Nanobody mutations against a beta-lactamase hydrolase-like protein

An arginine on a loop marks one end of the site, which runs past a glycine-containing turn and along a helix. The target is the phosphatase-like domain-containing, beta-lactamase hydrolase-like protein of Betaproteobacteria, possibly just one domain of it. Nothing here is measured: all structures and effects are predicted.

Target: MQITKINDLYSATGQINVDDLDQISENGFKTIICFRPQDEDKENQPKHDILKKEAKKRGLSFVSLPVIPGQVTDDNINQFSKEFSKNEQPILGYCRSGGRAKSIYQAYEQHQKN

Starting nanobody: QVQLQESGGGLVQAGDSLRLSCTTSGSGSLIIQMGWFRQAPGEEREFGASIYDGDITEYADSVKGRFTISRDNAKNTVYLQMNSLKAEDTAVYYCAANVIDFRRGGSLEIYWGQGTQVTVSS

In silico complex, binder last:
Amino acid sequence: MQITKINDLYSATGQINVDDLDQISENGFKTIICFRPQDEDKENQPKHDILKKEAKKRGLSFVSLPVIPGQVTDDNINQFSKEFSKNEQPILGYCRSGGRAKSIYQAYEQHQKN
Amino acid sequence: QVQLQESGGGLVQAGDSLRLSCTTSGSGSLIIQMGWFRQAPGEEREFGASIYDGDITEYADSVKGRFTISRDNAKNTVYLQMNSLKAEDTAVYYCAANVIDFRRGGSLEIYWGQGTQVTVSS
Repeated sequence: MQITKINDLYSATGQINVDDLDQISENGFKTIICFRPQDEDKENQPKHDILKKEAKKRGLSFVSLPVIPGQVTDDNINQFSKEFSKNEQPILGYCRSGGRAKSIYQAYEQHQKN
Repeated sequence: QVQLQESGGGLVQAGDSLRLSCTTSGSGSLIIQMGWFRQAPGEEREFGASIYDGDITEYADSVKGRFTISRDNAKNTVYLQMNSLKAEDTAVYYCAANVIDFRRGGSLEIYWGQGTQVTVSS
């Protein structure tokens, strides 16, 4: 699992599995945000409800915020802003490759400056 | 506004390669990701590949290992190298830019090219 640290409050990564959750907790993350729609990959995508249940066992919050690849919207940013302020930090965002998770934060930061 | 121009489509045989290009122009926007989508006749437009800041790439399972997205920032161009083409790759391929549009108050927008036809005969 390769994590890209954006700042002290937020990091991005690609797809996680149940086996990653201990490391995520040990690294001090408090909340996971999933940007993948469920069943984006029909055969290889871990079920979100299983990840959420297993995250809870480790004291991690799990939030779904689906983003279509290549199509970050104002609604996505508005929802992210709400979840980012509402949930315990630091937050680990993930999608398939980490790209959406990085792009969402970039757009969020740009909105904060304006 | 961002303007996108695709090129490189055509008719090829199964097993062949093609390289698509997408050149961007315009000002007043920050591009947060570029990508290629495709639409086969009678189907919905589907994600193919994206490239993000820091050259992070993403691929749909159907094209992973056969397609490579890349870019040349000096030319404002994104490429899609398509290898080992199959009949099911036949589609109109669209370049897309996901941007923060400062001329529209910083709204998130998606700009699409006009599309380029790729036809793979068996």

Numbering is sequential along each chain and follows no antibody scheme. Mutations are always in the binder, and the starting nanobody is the first running best.

1. When Q33N + Y52F + L108V is introduced into the running best, predicted binding holds steady. In CDR1, Asn33 trades a hydrogen bond with the backbone of target Gly70 for one with target Ser103. In CDR2, Phe52 covers target Gly99 and Arg100 as tyrosine does. In CDR3, Val108 no longer reaches target Ile77 or Ala107 but keeps its backbone hydrogen bond to target Asp74. None is carried forward.

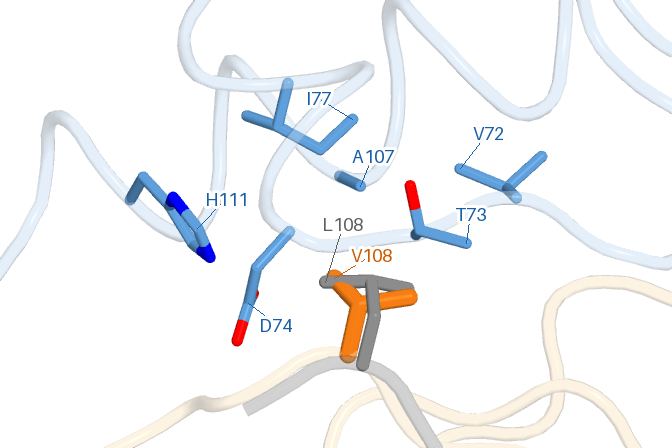
L108V beside target Val72, Asp74, Ile77 and Ala107, with the old side chain gray, the new one orange and target residues blue. Each close-up shows one of several predicted models, with close polar atoms joined by dashes; the text follows the consensus of the predictions, so the two can differ.

2. I32V + L108K is likely, relative to the running best, highly detrimental to binding, and no reliable complex emerges. Binder Ile32 normally lies against target Val72, Ser103 and Gln106, and binder Leu108 against target Val72, Thr73, Ile77 and Ala107. Shortening the first and putting a charge in the second's largely nonpolar surroundings could each contribute.

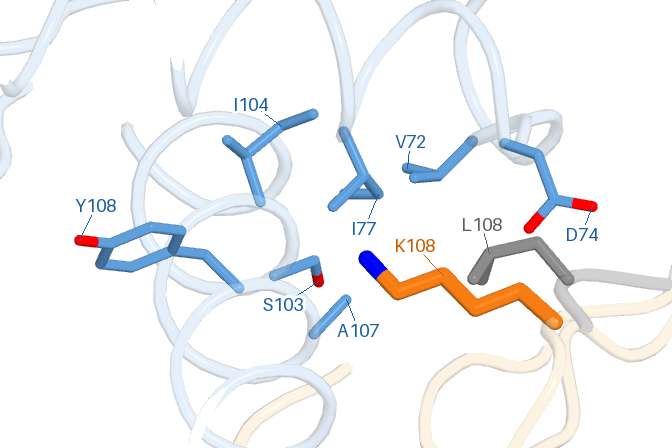
L108K, overlaid on the earlier pose, near target Val72, Asp74, Ile77 and Ala107.

3. I56L + N98H + I110L binding outlook: likely strongly negative. In CDR2, Leu56 shifts from target Ser97 to Gly98, Gly99 and Lys102. In CDR3, His98 hydrogen-bonds to the backbone of target Gly70 and Val72, while Leu110 loses target Gln71. Binder Ile32 also loses its hold on target Val72 and its backbone bond to Ser103, suggesting that the interface is pushed out of register.

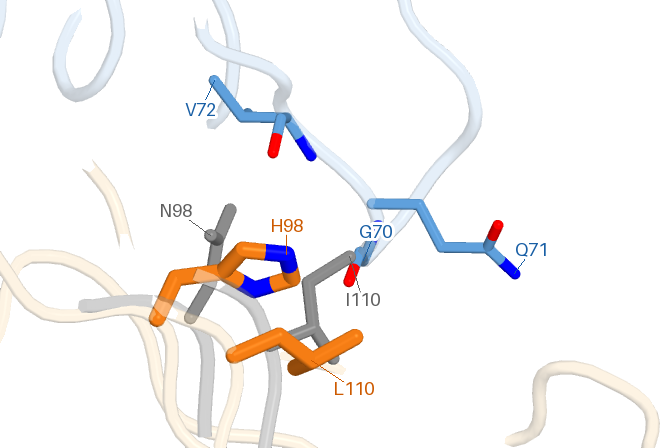
N98H and I110L beside target Gly70, Gln71 and Val72.

4. Given Y59F + F102Y + L108R, the model would expect greatly diminished binding, and it cannot place the binder with confidence. Binder Tyr59 bonds to target Arg96 through its backbone, which phenylalanine retains, and Tyr102 adds only a hydroxyl to the ring beside target Gln110. The long, charged Arg108 is thus the chief suspect, though it is not tested alone.

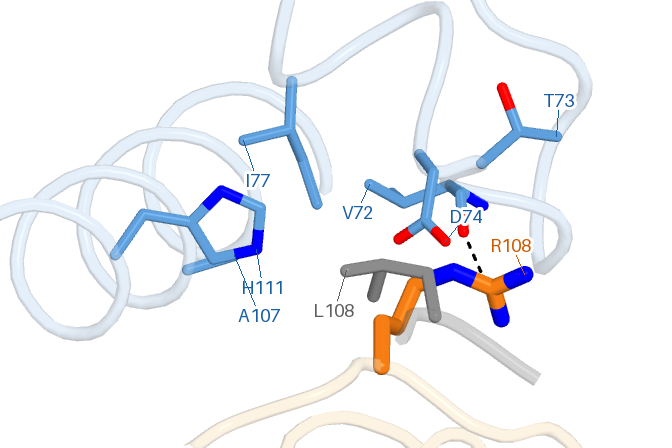
L108R near target Val72, Asp74, Ile77 and Ala107.

5. The binder is altered by D53Y + I56S + Y59Q, all in CDR2. Its predicted grip is thereby greatly loosened. Tyr53, like the aspartate, only grazes target Lys102 and Gln106, and Gln59 keeps the backbone bond to target Arg96. Ser56 gives up isoleucine's contact with target Ser97. Lost nonpolar bulk and lost negative charge near the lysine may both matter.

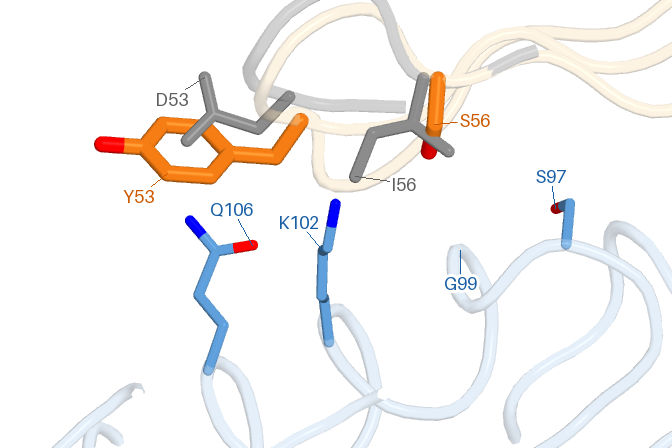
I56S and D53Y near target Ser97, Gly99, Lys102 and Gln106.

6. When G106N is introduced into the running best, predicted binding improves. This CDR3 glycine offers only a backbone hydrogen bond to target His111. Asparagine keeps it, rests against target Gln110, and hydrogen-bonds to that residue's backbone and to target Asn114. A small amide seems well suited to the polar end of this helix. The variant becomes the running best.

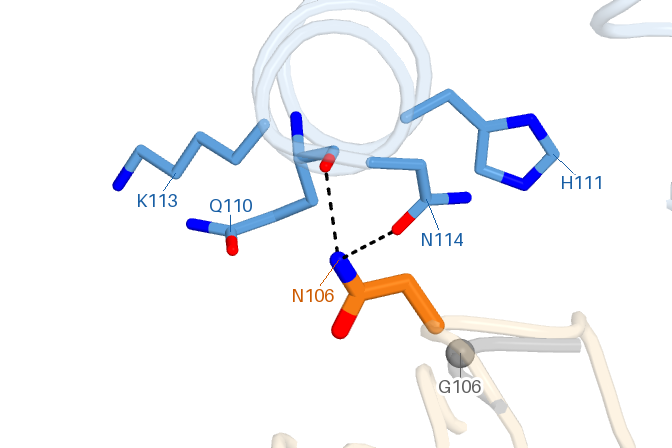
G106N beside target Gln110, His111 and Asn114.

7. L30F is likely, relative to the running best, neutral for binding. In CDR1, Leu30 leans on target Gln106, whereas the ring only brushes it. Binder Asp53 gains a hydrogen bond to the same glutamine, perhaps compensating. The mutation is not kept.

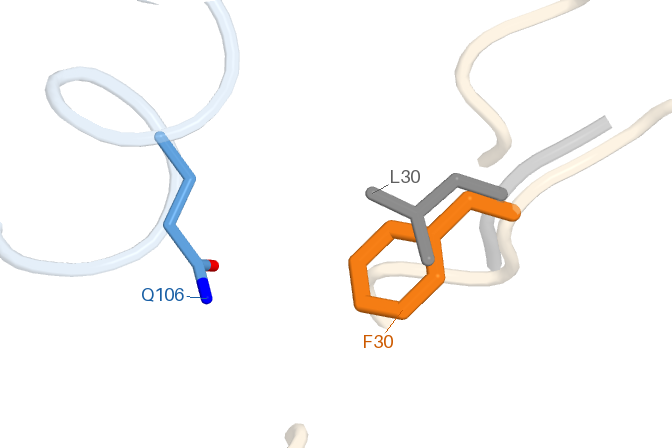
L30F beside target Gln106.

8. E58A + N106G + L108N binding outlook: likely strongly negative, with no dependable pose. Ala58 in CDR2 cannot form glutamate's salt bridges with target Arg96 and Arg100. Gly106 removes the amide just gained, and Asn108 brings a polar group to the patch around target Val72 and Ile77. Their shares cannot be separated.

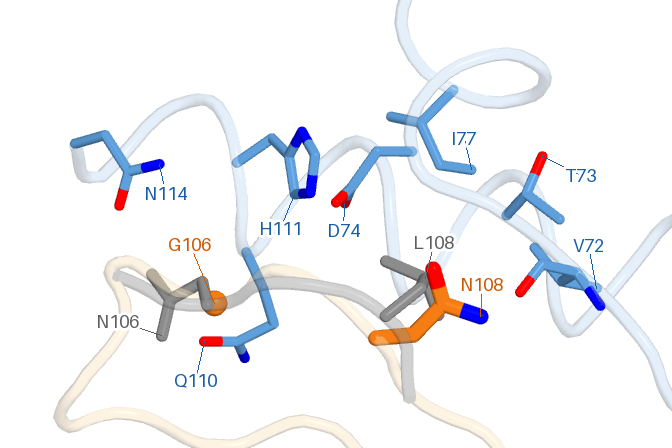
L108N and N106G, overlaid on the earlier pose, near target Val72, Ile77, Gln110 and Asn114.

9. Given E58I alone, the model would expect sharply diminished binding, and again finds no convincing pose. Binder Glu58 sits close to the like charge of target Glu40, but pairs with target Arg96 and Arg100. Isoleucine removes both the repulsion and the attraction, so the attraction appears to matter far more.

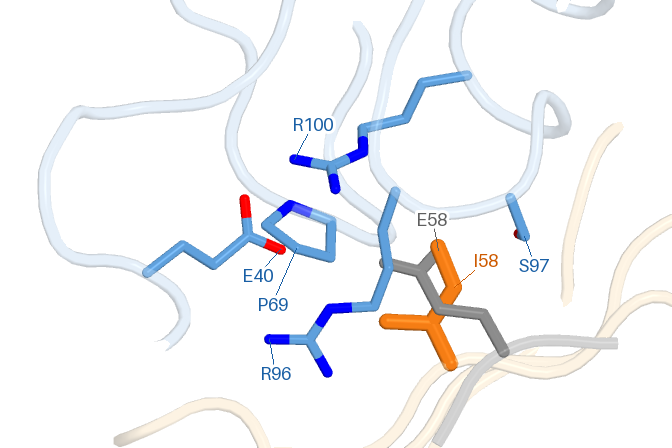
E58I near target Glu40, Arg96 and Arg100.

10. The binder is altered by Y52F + L108A + E109V. Its predicted grip is thereby tightened. Phe52 adds target Ser103 to its contacts with Gly99 and Arg100. Ala108 withdraws from target Val72, Ile77, Ala107 and His111, but sits against Thr73 and Asp74 with the backbone bond intact, so leucine's bulk is evidently dispensable. Position 109 has no lasting target contact before or after. Elsewhere, binder Asp53 meets target Lys102, while binder Glu58 loses its salt bridge to target Arg96. No single mutation can be credited, and all three enter the running best.

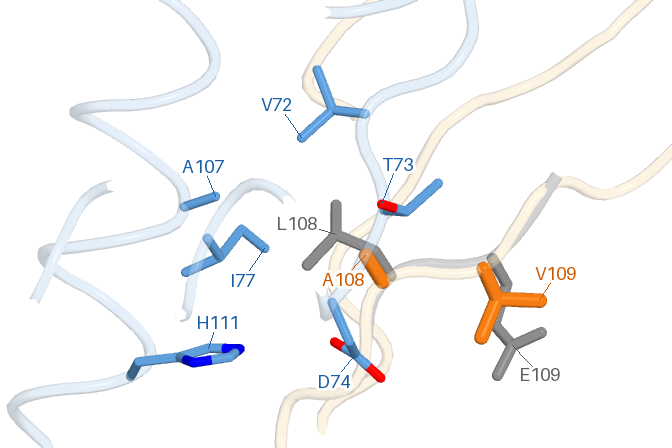
L108A and E109V near target Thr73, Asp74, Ile77 and Ala107.

11. When I100E + G105T + I110L is introduced into the running best, predicted binding declines steeply and the pose becomes uncertain. Glu100 puts a charge where isoleucine covers target Ala107 and Gln110, plausibly a costly burial. Thr105 may constrain CDR3 near target Asn114, and Leu110, which loses target Gln71 in trial 3, could also contribute.

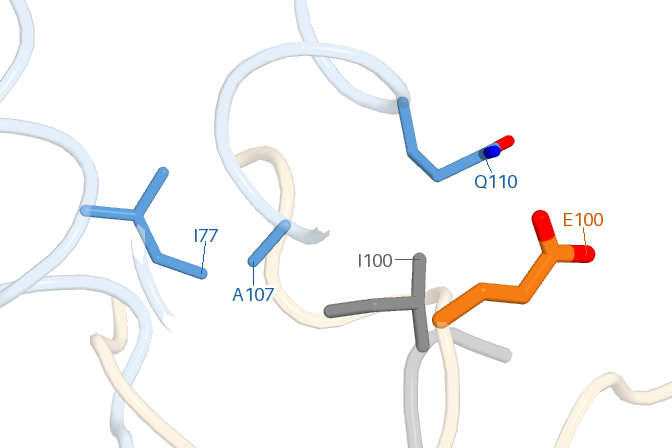
I100E, overlaid on the earlier pose, near target Ile77, Ala107 and Gln110.

12. R103G is likely, relative to the running best, neutral for binding. Neither residue makes a persistent target contact from this CDR3 position, which probably explains the tolerance. Arginine stays.

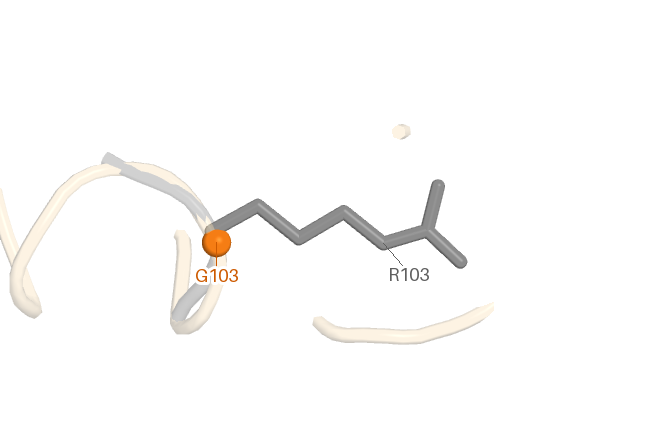
R103G, with no target residue close enough to draw.

13. I32T binding outlook: likely strongly negative. Binder Ile32 nestles against target Val72 and Ser103, whereas threonine loses the valine and only skims Ser103 and Gln106. This isolated change suggests that the spot needs a larger, nonpolar side chain.

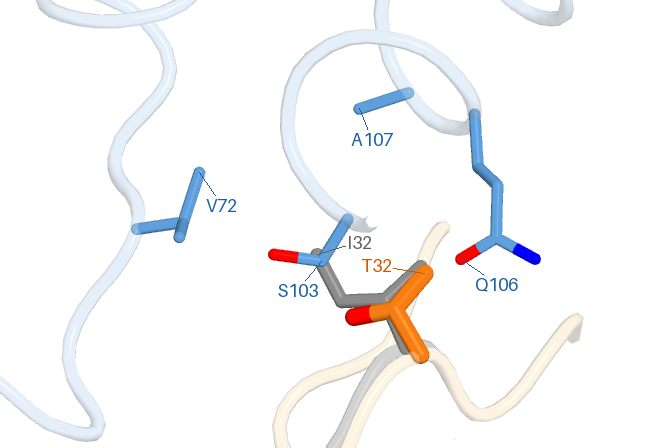
I32T near target Val72, Ser103, Gln106 and Ala107.

14. Given L30F + I32L, the model would expect improved binding. Phe30 spans target Gln106 and Gln110, where leucine now touches only Gln110. Leu32 keeps target Val72 and Ser103 and extends to Ala107. Binder Asp53 also gains a hydrogen bond to target Gln106. L30F is neutral in trial 7, hinting at a role for Leu32, but the background differs and the two may cooperate. Both join the running best.

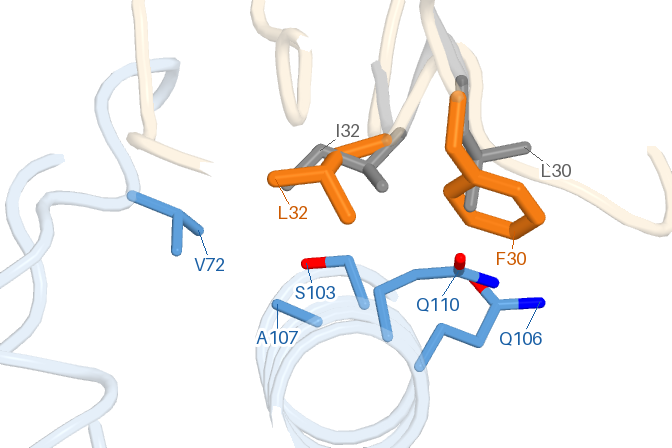
I32L and L30F beside target Val72, Ser103, Gln106, Ala107 and Gln110.

15. The binder is altered by N98D. Its predicted grip is thereby loosened. Asp98 retains the hydrogen bond to the backbone of target Val72 but loses asparagine's close fit against Gln71 and Val72. A neutral amide probably suits this uncharged loop better than a carboxylate.

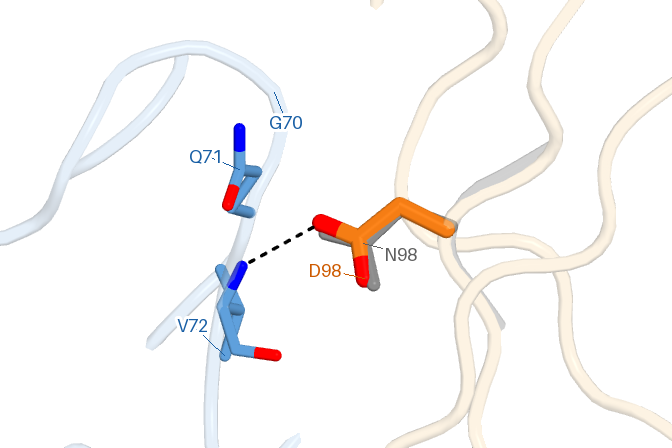
N98D beside target Gly70, Gln71 and Val72.

16. When L32F + F102W is introduced into the running best, predicted binding declines. Phe32 touches the same target residues as leucine, while Trp102 largely slips off target Gln110. Binder Asn106 loses its backbone bond to target His111, and framework Phe47 loses target Gly70. Either larger ring might displace its neighbors.

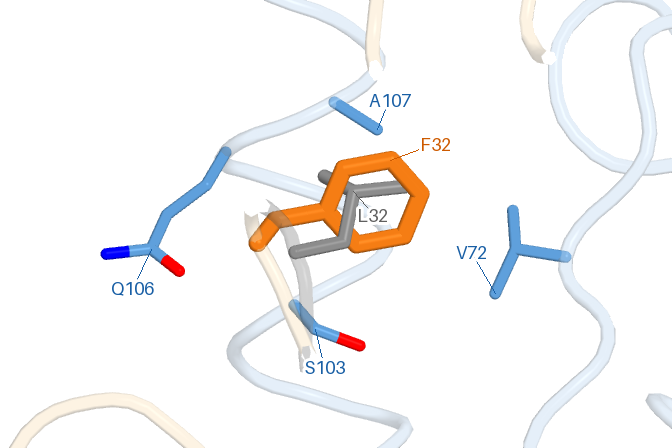
L32F near target Val72, Ser103, Gln106 and Ala107.

The best design overall is that of trial 14, carrying L30F + I32L + Y52F + G106N + L108A + E109V. It is predicted to bind far better than the start, with a confidently modelled interface.

Final nanobody: QVQLQESGGGLVQAGDSLRLSCTTSGSGSFILQMGWFRQAPGEEREFGASIFDGDITEYADSVKGRFTISRDNAKNTVYLQMNSLKAEDTAVYYCAANVIDFRRGNSAVIYWGQGTQVTVSS

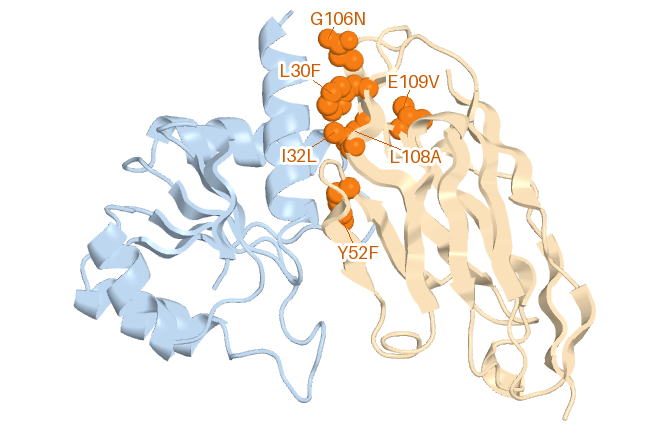
The final complex, with the target pale blue, the binder pale orange and side chains that differ from the start as orange spheres.

The predictions favor a binder that meets this target's nonpolar center with moderate bulk and its edges with polar groups. The clearest preferences, each supported by a single mutation, are glutamate at binder position 58 facing target Arg100 and Arg96, a sizable aliphatic residue at 32 against target Val72 and Ser103, asparagine at 98 along the target Val72 backbone, and asparagine at 106 near target His111 and Asn114.

With less direct support, they favor phenylalanines at binder positions 30, 52 and 102 and isoleucines at 56, 100 and 110, covering the target helix and adjoining loops. Binder position 108 accepts alanine, valine or leucine, each keeping the backbone bond to target Asp74.

The predictions argue against removing the acid at binder position 58, placing a small polar residue at 32, or charging 98. Charged or polar residues at 100 and 108, and larger rings at 32 and 102, also look unfavorable, although these appear only alongside other mutations.